# Tuning a minibinder against a PTS EIIA domain

The target is a PTS EIIA type-2 domain-containing protein from Endozoicomonas.

Target sequence: MLKQENVILDVNASSKEALFESISKVALETGVVADAGAFVEGLKAREAVSSTGFMDGFAIPHCKSATVKDPAVFFIRLQEGIEWGLTDNTSAQYMFCLAISDSDDGSQLKVLSKLSRKLVHADFRSQLKTADSSADIVEIVNQAIC

Starting binder: RRSLHRLKEEELNEFEEEINPVEAKIEKKDKDSGKDSEKVRRPIRKLRKGYRRMKEILETFFEDFSDDEEEEDEE

Predicted complex (target, then binder):
């Protein structure tokens, strides 16, 4: 379930690392992780295995980490896209970031799977791109994953 | 633990079940070259490309819940 506090709009970050630091700060402040630095390193380590860049301006950074105390989904919209290896050569401007516990019972696996199947469809992506508020984004996403 | 392994297989299988009809539709339309226009075929191919890319991402994610790591722990 996407919480409104985990919708981060109009972020101004010029690199993946700067973005991961911003997300991890929110994750620490909201109790999602115990250690923001550990979460940044987890996200970087997952990206180093293979890019999480999709297409059409979307990426889905995620990591499974012991620092995750309260598994969560984040939605991020950047002011300016950054390079993320998207297959259509667009810059990533929209992200779903998943914080996954090492002891996950399958709940976040289901969330990522449901999100992934929705993100394949251009109409779902268009709803997210044209949403005006955090509340609208929460509603769009939770209808898809809940 | 067996439940989590089964869940991984079920979610990947459901994703593949969504891909398979798209693949079949493209193959049928390619062979039917007749009245179907590129305007009809191109969106379907883009959808297939999206499914294939997302499957790659999911497969790496499912490896993070790796059966290999769980099997090593059991040894």
């Amino acid at each position: 379930m996407l919480k409104q506090e985990n919708v981060i709009l109009d972020v101004n970050a010029s690199s993946k690392e700067a973005l991961f630091e911003s997300i991890s700060k929110v994750a620490l402040e909201t109790g999602v992780v115990a250690d923001a630095g550990a979460f940044v390193e987890g996200l970087k380590a997952r990206e180093a295995v293979s890019s999480t860049g999709f297409m059409d301006g979307f990426a889905i950074p995620h990591c499974k980490s012991a620092t995750v105390k309260d598994p969560a989904v984040f939605f991020i919209r950047l002011q300016e896209g950054i390079e993320w290896g998207l297959t259509d050569n667009t810059s990533a401007q929209y992200m779903f970031c998943l914080a996954i516990s090492d002891s996950d019972d399958g709940s976040q696996l289901k969330v990522l799977s449901k999100l992934s199947r929705k993100l394949v469809h251009a109409d779902f992506r268009s709803q997210l791109k044209t949403a005006d508020s955090s509340a609208d984004i929460v509603e769009i996403v939770n209808q898809a994953i809940c | 633990r067996r439940s989590l392994h089964r869940l991984k297989e079920e979610e990947l299988n459901e994703f593949e079940e969504e891909i398979n009809p798209v693949e079949a539709k493209i193959e049928k339309k390619d062979k039917d070259s007749g009245k179907d226009s590129e305007k009809v075929r191109r969106p379907i191919r883009k959808l297939r490309k999206g499914y294939r890319r997302m499957k790659e991402i999911l497969e790496t994610f499912f490896e993070d819940f790796s059966d290999d790591e769980e099997e090593e722990d059991e040894e």

All structures here are modeled, so read every effect on binding as a prediction rather than a measurement.

## 1. F15T+G50D

What happens with a threonine in the binder's first helix and an aspartate in its second?

Prediction: The calculation disfavors this mutant, and the starting design remains the baseline. Binder F15 rests against target S116 and R117, while binder G50 grazes target F54, M55 and V120. The mutant cannot be placed reliably, perhaps because it loses a large side chain and brings charge to a greasy patch.

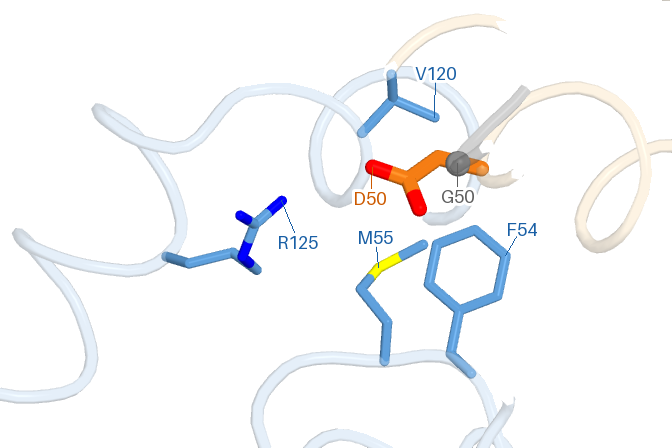
G50D near target F54, M55 and V120, with old side chains in gray, new ones in orange and target residues in blue. These views use one predicted model apiece and draw its polar contacts as dashes; the text goes by what most predictions agree on, which may be fewer bonds.

## 2. E14L+F15L

How do neighboring leucines fare in the first helix?

Prediction: The pair is favored and becomes the baseline. Binder position 14 trades a salt bridge with target R117 for nonpolar contact with it. Binder L15 also touches R117, though not target S116. Arginine has a hydrocarbon stem, which the leucines may cover well.

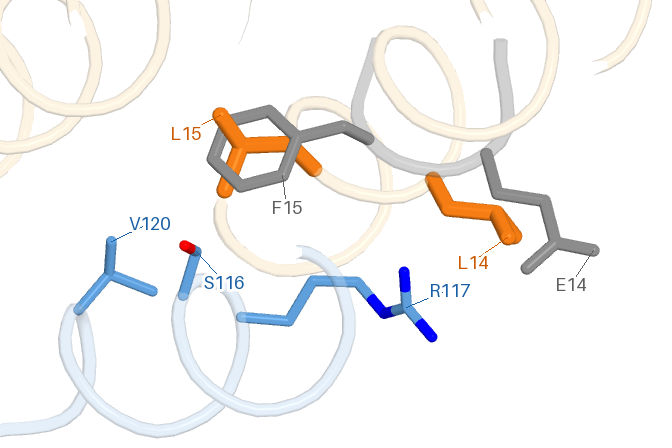
E14L+F15L beside target S116, R117 and V120.

## 3. M54D+I57S

Can the second helix take small polar residues here?

Prediction: The calculation strongly disfavors them. Binder M54 lies among target F54, I60, S116 and L119, and binder I57 meets target T52 and I60. No dependable pose emerges, probably because aspartate and serine cannot replace that largely hydrophobic packing.

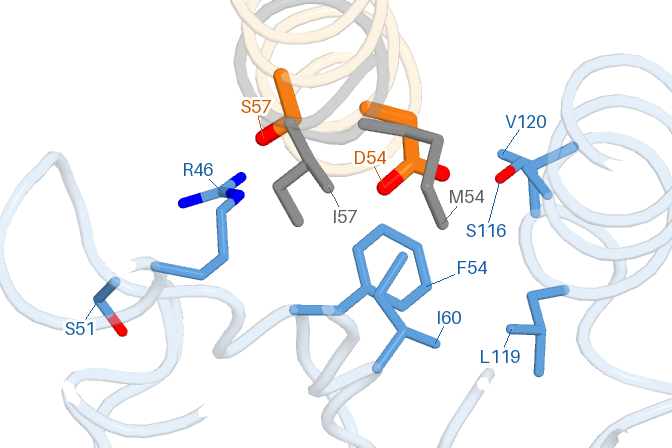
M54D+I57S overlaid on the baseline pose, near target F54, I60, S116 and L119.

## 4. G50Q+M54G

What if the second helix gains a side chain at one turn and loses one at the next?

Prediction: This mutant is heavily disfavored. Its placement is uncertain. Glycine presumably empties the space binder M54 fills and loosens the helix, while glutamine lands where binder G50 only skims target F54 and M55.

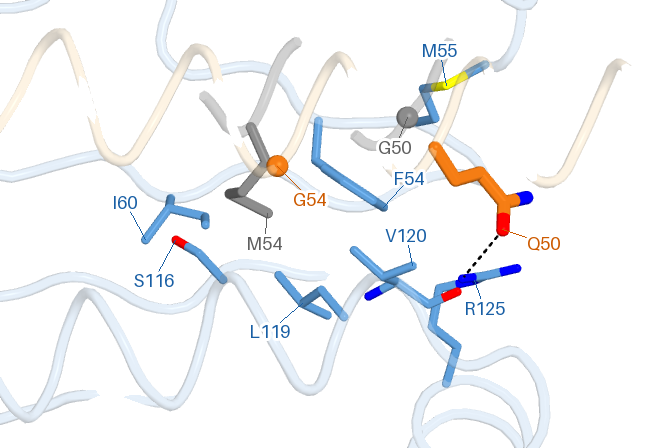
G50Q+M54G with target F54, M55, I60 and L119.

## 5. L15F+G50M

How does the binder respond to a larger hydrophobic residue on each helix?

Prediction: The calculation disfavors it by a wide margin. Binder F15 reaches target S116, R117 and V120, and binder M50 meets target F54, M55 and R125. However, binder R53 loses its hydrogen bond to the target G85 backbone, and binder I57 leaves target I60. The added bulk may disturb the neighbors' fit.

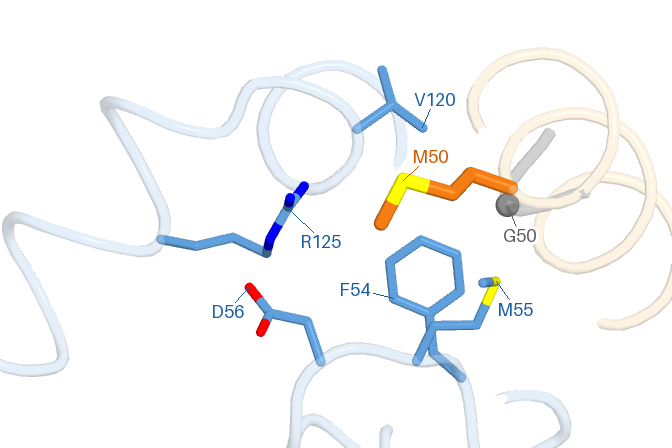
G50M near target F54, M55 and R125.

## 6. M54K+I57K

Can lysines stand in for methionine and isoleucine?

Prediction: Both together are strongly disfavored. The model finds no convincing arrangement. Lysine has a long carbon chain, but its charged tip would likely be costly to bury against target F54, I60 and L119.

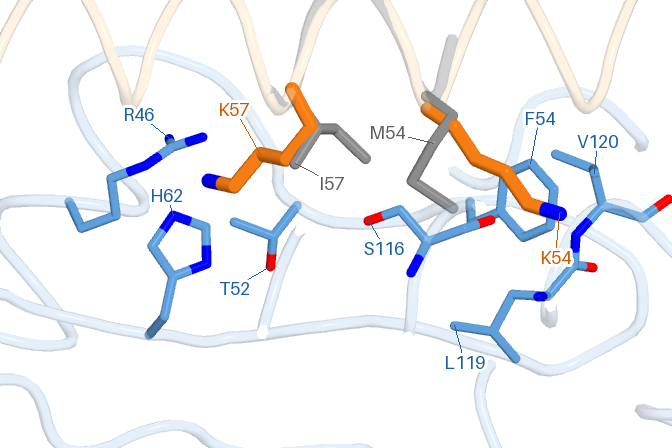
M54K+I57K superimposed on the baseline pose, near target T52, F54 and L119.

## 7. E11I+L58K

What follows when the first helix loses a charge and the second gains one?

Prediction: The calculation sharply disfavors the mutant. Binder E11 hydrogen-bonds to target S113 and forms a salt bridge with target R117, while binder L58 sits against target L112 and S116. With no trustworthy pose, the swaps cannot be separated, though lysine beside a target leucine is a plausible liability.

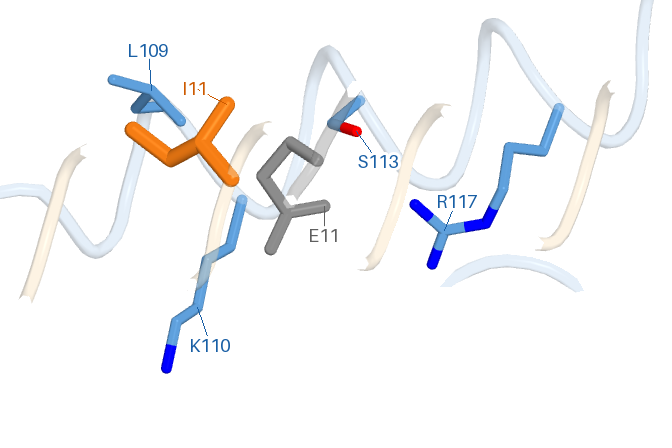
E11I laid over the baseline pose, beside target L109, S113 and R117.

## 8. L4M+E18Y

How do methionine and tyrosine do along the first helix?

Prediction: They are heavily disfavored. Binder position 4 only brushes target L109 with either residue. Binder Y18 still touches target R117 and H121 but lacks glutamate's hydrogen bond to H121. Losing that bond, and a negative charge near arginine, may explain part of the drop.

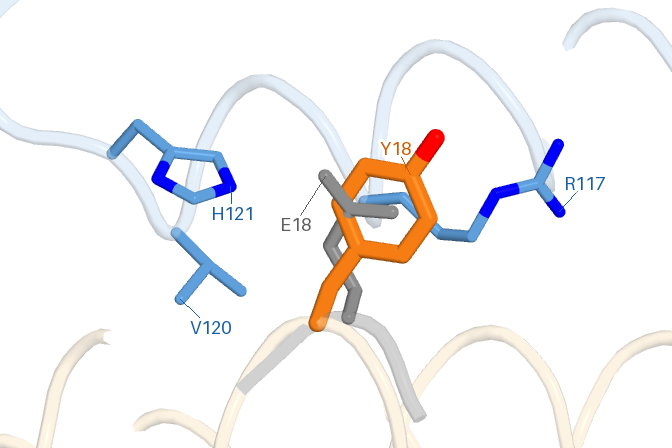
E18Y with target R117, V120 and H121.

## 9. I57Y+D64I

What do tyrosine and isoleucine bring to the second helix?

Prediction: The calculation disfavors the combination. Binder Y57 hydrogen-bonds to the target T52 backbone and extends its reach to target G53, F54, H62 and L112. Binder I64 leans on target R46. But the pose moves, and binder L14 and L15 leave target R117, so the local gains seem to come at the first helix's expense.

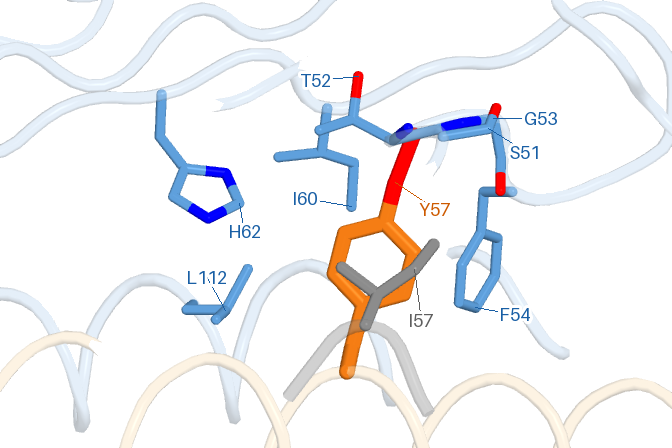
I57Y among target T52, F54, I60, H62 and L112.

## 10. L7I+L15E

What if one first-helix leucine becomes its isomer and another becomes an acid?

Prediction: This mutant is strongly disfavored. Binder L7 touches target L109 and K110, and binder L15 touches target R117, but neither replacement keeps a stable contact. Binder E11 also loses its salt bridge to R117. An extra acid near arginine does not guarantee an ion pair.

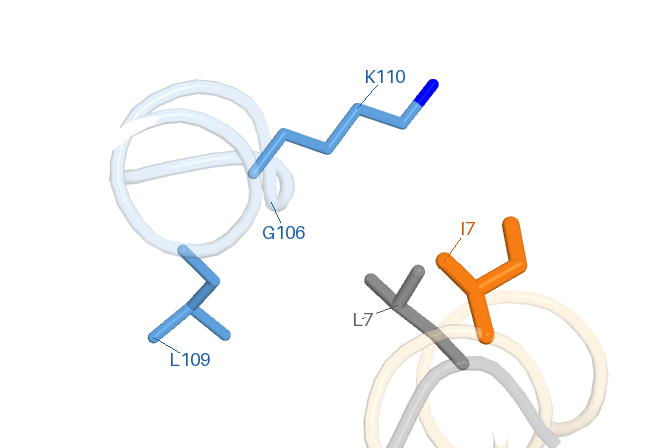
L7I near target G106, L109 and K110.

## 11. E11L+F61L

How does a new leucine on each helix compare?

Prediction: The calculation favors this mutant, making it the baseline. Binder L11 gives up polar bonds to target S113 and R117 and instead nestles against target L109 and S113. Binder L61 keeps the ring's contacts with target H62, I100 and L109 but loses L112. Elsewhere, binder D68 gains a salt bridge to target K64. Covering L109 from both helices may help, though neither swap is tested alone.

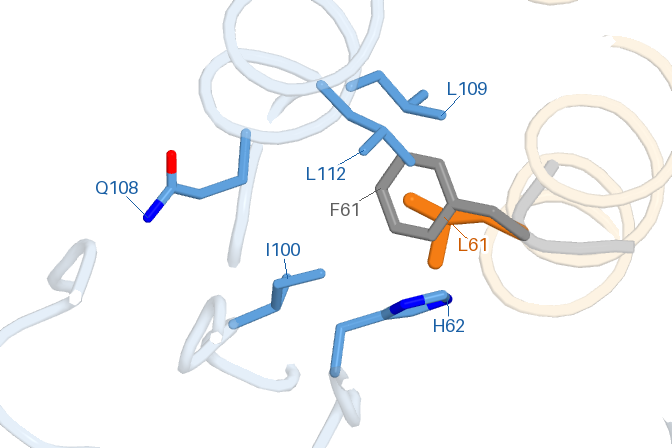
F61L with target H62, I100, L109 and L112.

## 12. S3R+G50Q

What is the effect of long polar side chains at these two sites?

Prediction: The mutant is disfavored. Binder position 3 has no lasting target contact either way. Binder Q50 presses on target F54 and M55, while binder R53 loses a hydrogen bond to target S51 and binder L15 loses target S116. Every mutant replacing G50 has fallen behind, suggesting that this spot suits glycine, although each carries another swap.

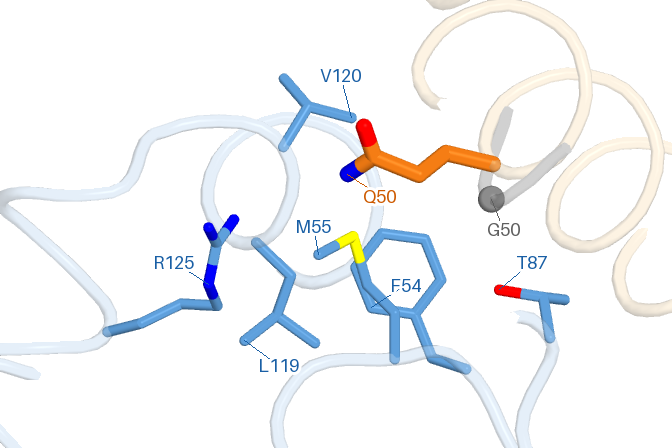
G50Q beside target F54, M55 and T87.

## 13. M54G+F65D

What happens with glycine in the second helix and aspartate in the following loop?

Prediction: The calculation disfavors this mutant severely. No reliable complex is modeled. Beyond removing the M54 side chain, it takes binder F65 away from target K64, D104 and L109. Aspartate offers little nonpolar surface and might repel D104.

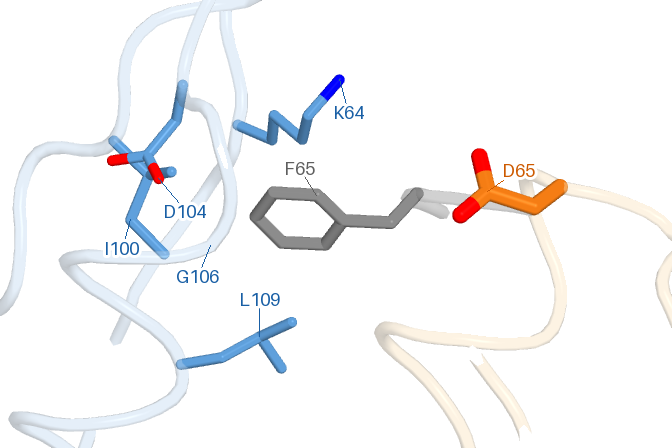
F65D overlaid on the baseline pose, near target K64, D104 and L109.

## 14. F62Y+F65E

Can these two phenylalanines become more polar?

Prediction: The change is strongly disfavored. Both binder rings touch target L109, whereas neither replacement holds on to the target. The pose shifts, and binder L11 also leaves L109. This patch appears to prefer nonpolar partners.

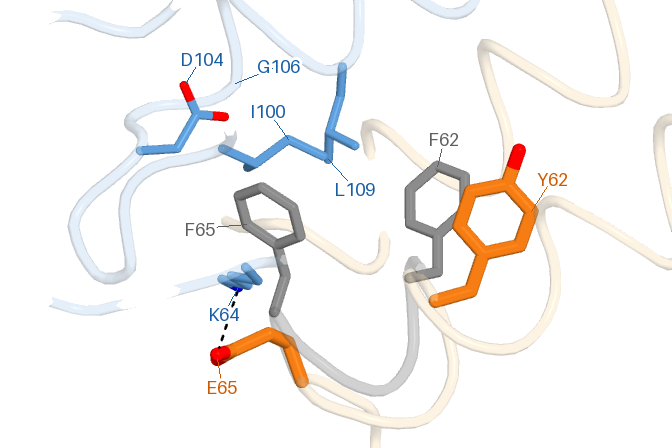
F62Y+F65E near target K64, D104 and L109.

## 15. L15F+V22E

How do phenylalanine and glutamate fare in the first helix?

Prediction: The calculation heavily disfavors them. Binder L15 lies against target S116 and R117, and binder V22 against target H121; their replacements keep no consistent contact. Binder L11, L14 and I19 lose partners too, suggesting that this helix pulls away.

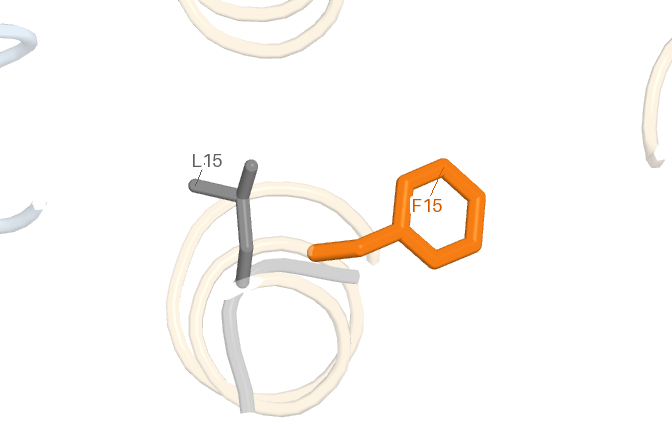
L15F with the baseline binder overlaid on the mutant's pose, and no target residue near enough to draw.

## 16. I19F+F65M

What if the first helix gains a ring and the loop loses one?

Prediction: The calculation is essentially indifferent, and the baseline stays. Binder F19 loses isoleucine's contact with target V120. Binder M65 keeps target D104, drops K64 and L109, and adds G106. Binder L61 regains target L112, so gains and losses may cancel.

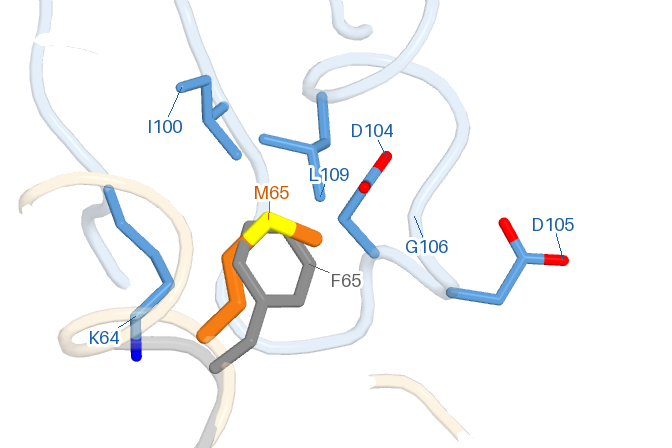
F65M beside target D104, G106 and L109.

## 17. L7M+L11I

Does the exact shape of these hydrophobic side chains matter?

Prediction: This mutant is neither favored nor disfavored, so it is not carried forward. Binder M7 adds target L109 to its contact with K110, and binder I11 meets target L109 and S113 as leucine does. Since isoleucine is tolerated here, L58K becomes the likelier problem in mutant 7.

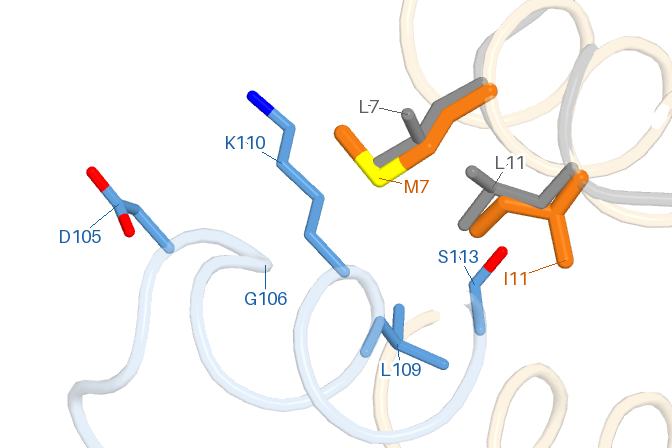
L7M+L11I with target L109, K110 and S113.

## 18. I57D+F65L

What comes of aspartate in the second helix and leucine in the loop?

Prediction: The pair is strongly disfavored by the calculation. Binder I57 touches target T52 in the baseline, but the mutant has no credible pose. Leucine preserves the nonpolar character of binder position 65, so the charge at 57 is the more likely cause.

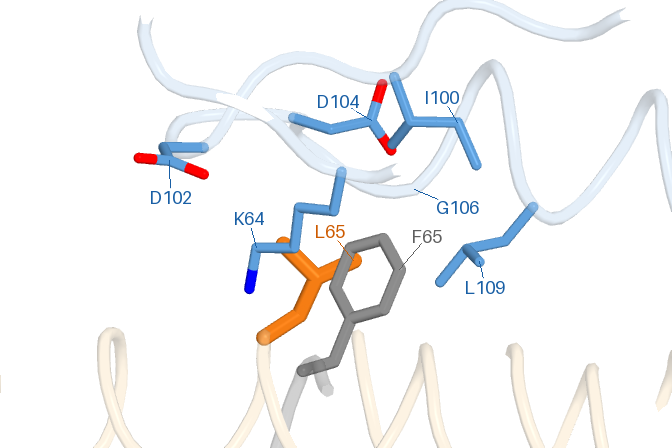
F65L near target K64, D104 and L109.

## 19. L11I+D68E

How do conservative swaps in the first helix and the tail compare?

Prediction: The calculation favors them, and the mutant becomes the baseline. Binder I11 keeps target L109 and S113, while binder E68 lacks aspartate's salt bridge to target K64. Binder L7 regains target L109, and binder I57 regains target I60. Slightly better seating is possible, but L11I also appears in neutral mutant 17, and the contacts do not clearly explain the gain.

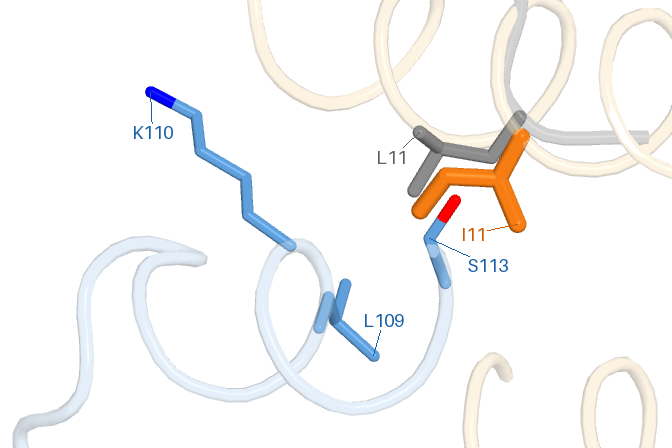
L11I beside target L109, K110 and S113.

## What this target wants

The best design carries E11I+E14L+F15L+F61L+D68E. It is strongly favored over the start, and its interface is modeled with confidence.

Final binder: RRSLHRLKEEILNLLEEEINPVEAKIEKKDKDSGKDSEKVRRPIRKLRKGYRRMKEILETLFEDFSDEEEEEDEE

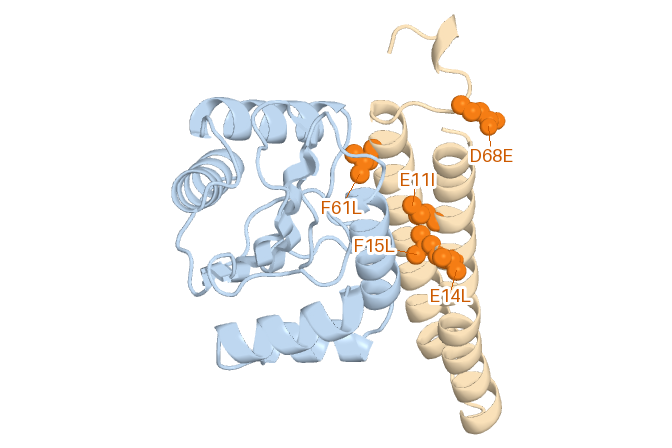
The whole final complex, with the target pale blue, the binder pale orange and side chains that differ from the start as orange spheres.

Along the binder's first helix, the predictions favor aliphatic residues: L7 and I11 against target L109, and L14 and L15 against target R117. They also favor keeping binder E18, which hydrogen-bonds to target H121, with binder V22 nearby.

On the second helix, they favor a hydrophobic face. Binder M54 meets target F54, I60 and L119, while binder I57 meets target T52 and I60, and binder L58 covers target L112. Binder L61, F62 and the loop's F65 gather around target L109, with methionine apparently tolerated at 65. Binder R53, never swapped, adds hydrogen bonds to target S51 and the G53 and G85 backbones.

The predictions argue against charge at binder positions 54, 57, 58 and 65, glycine at 54, any tested replacement of G50, and a return to phenylalanine at 15. Because the swaps come in pairs, these preferences are inferences. Overall, the calculation favors snug nonpolar contacts that keep both helices seated, even at the cost of a salt bridge.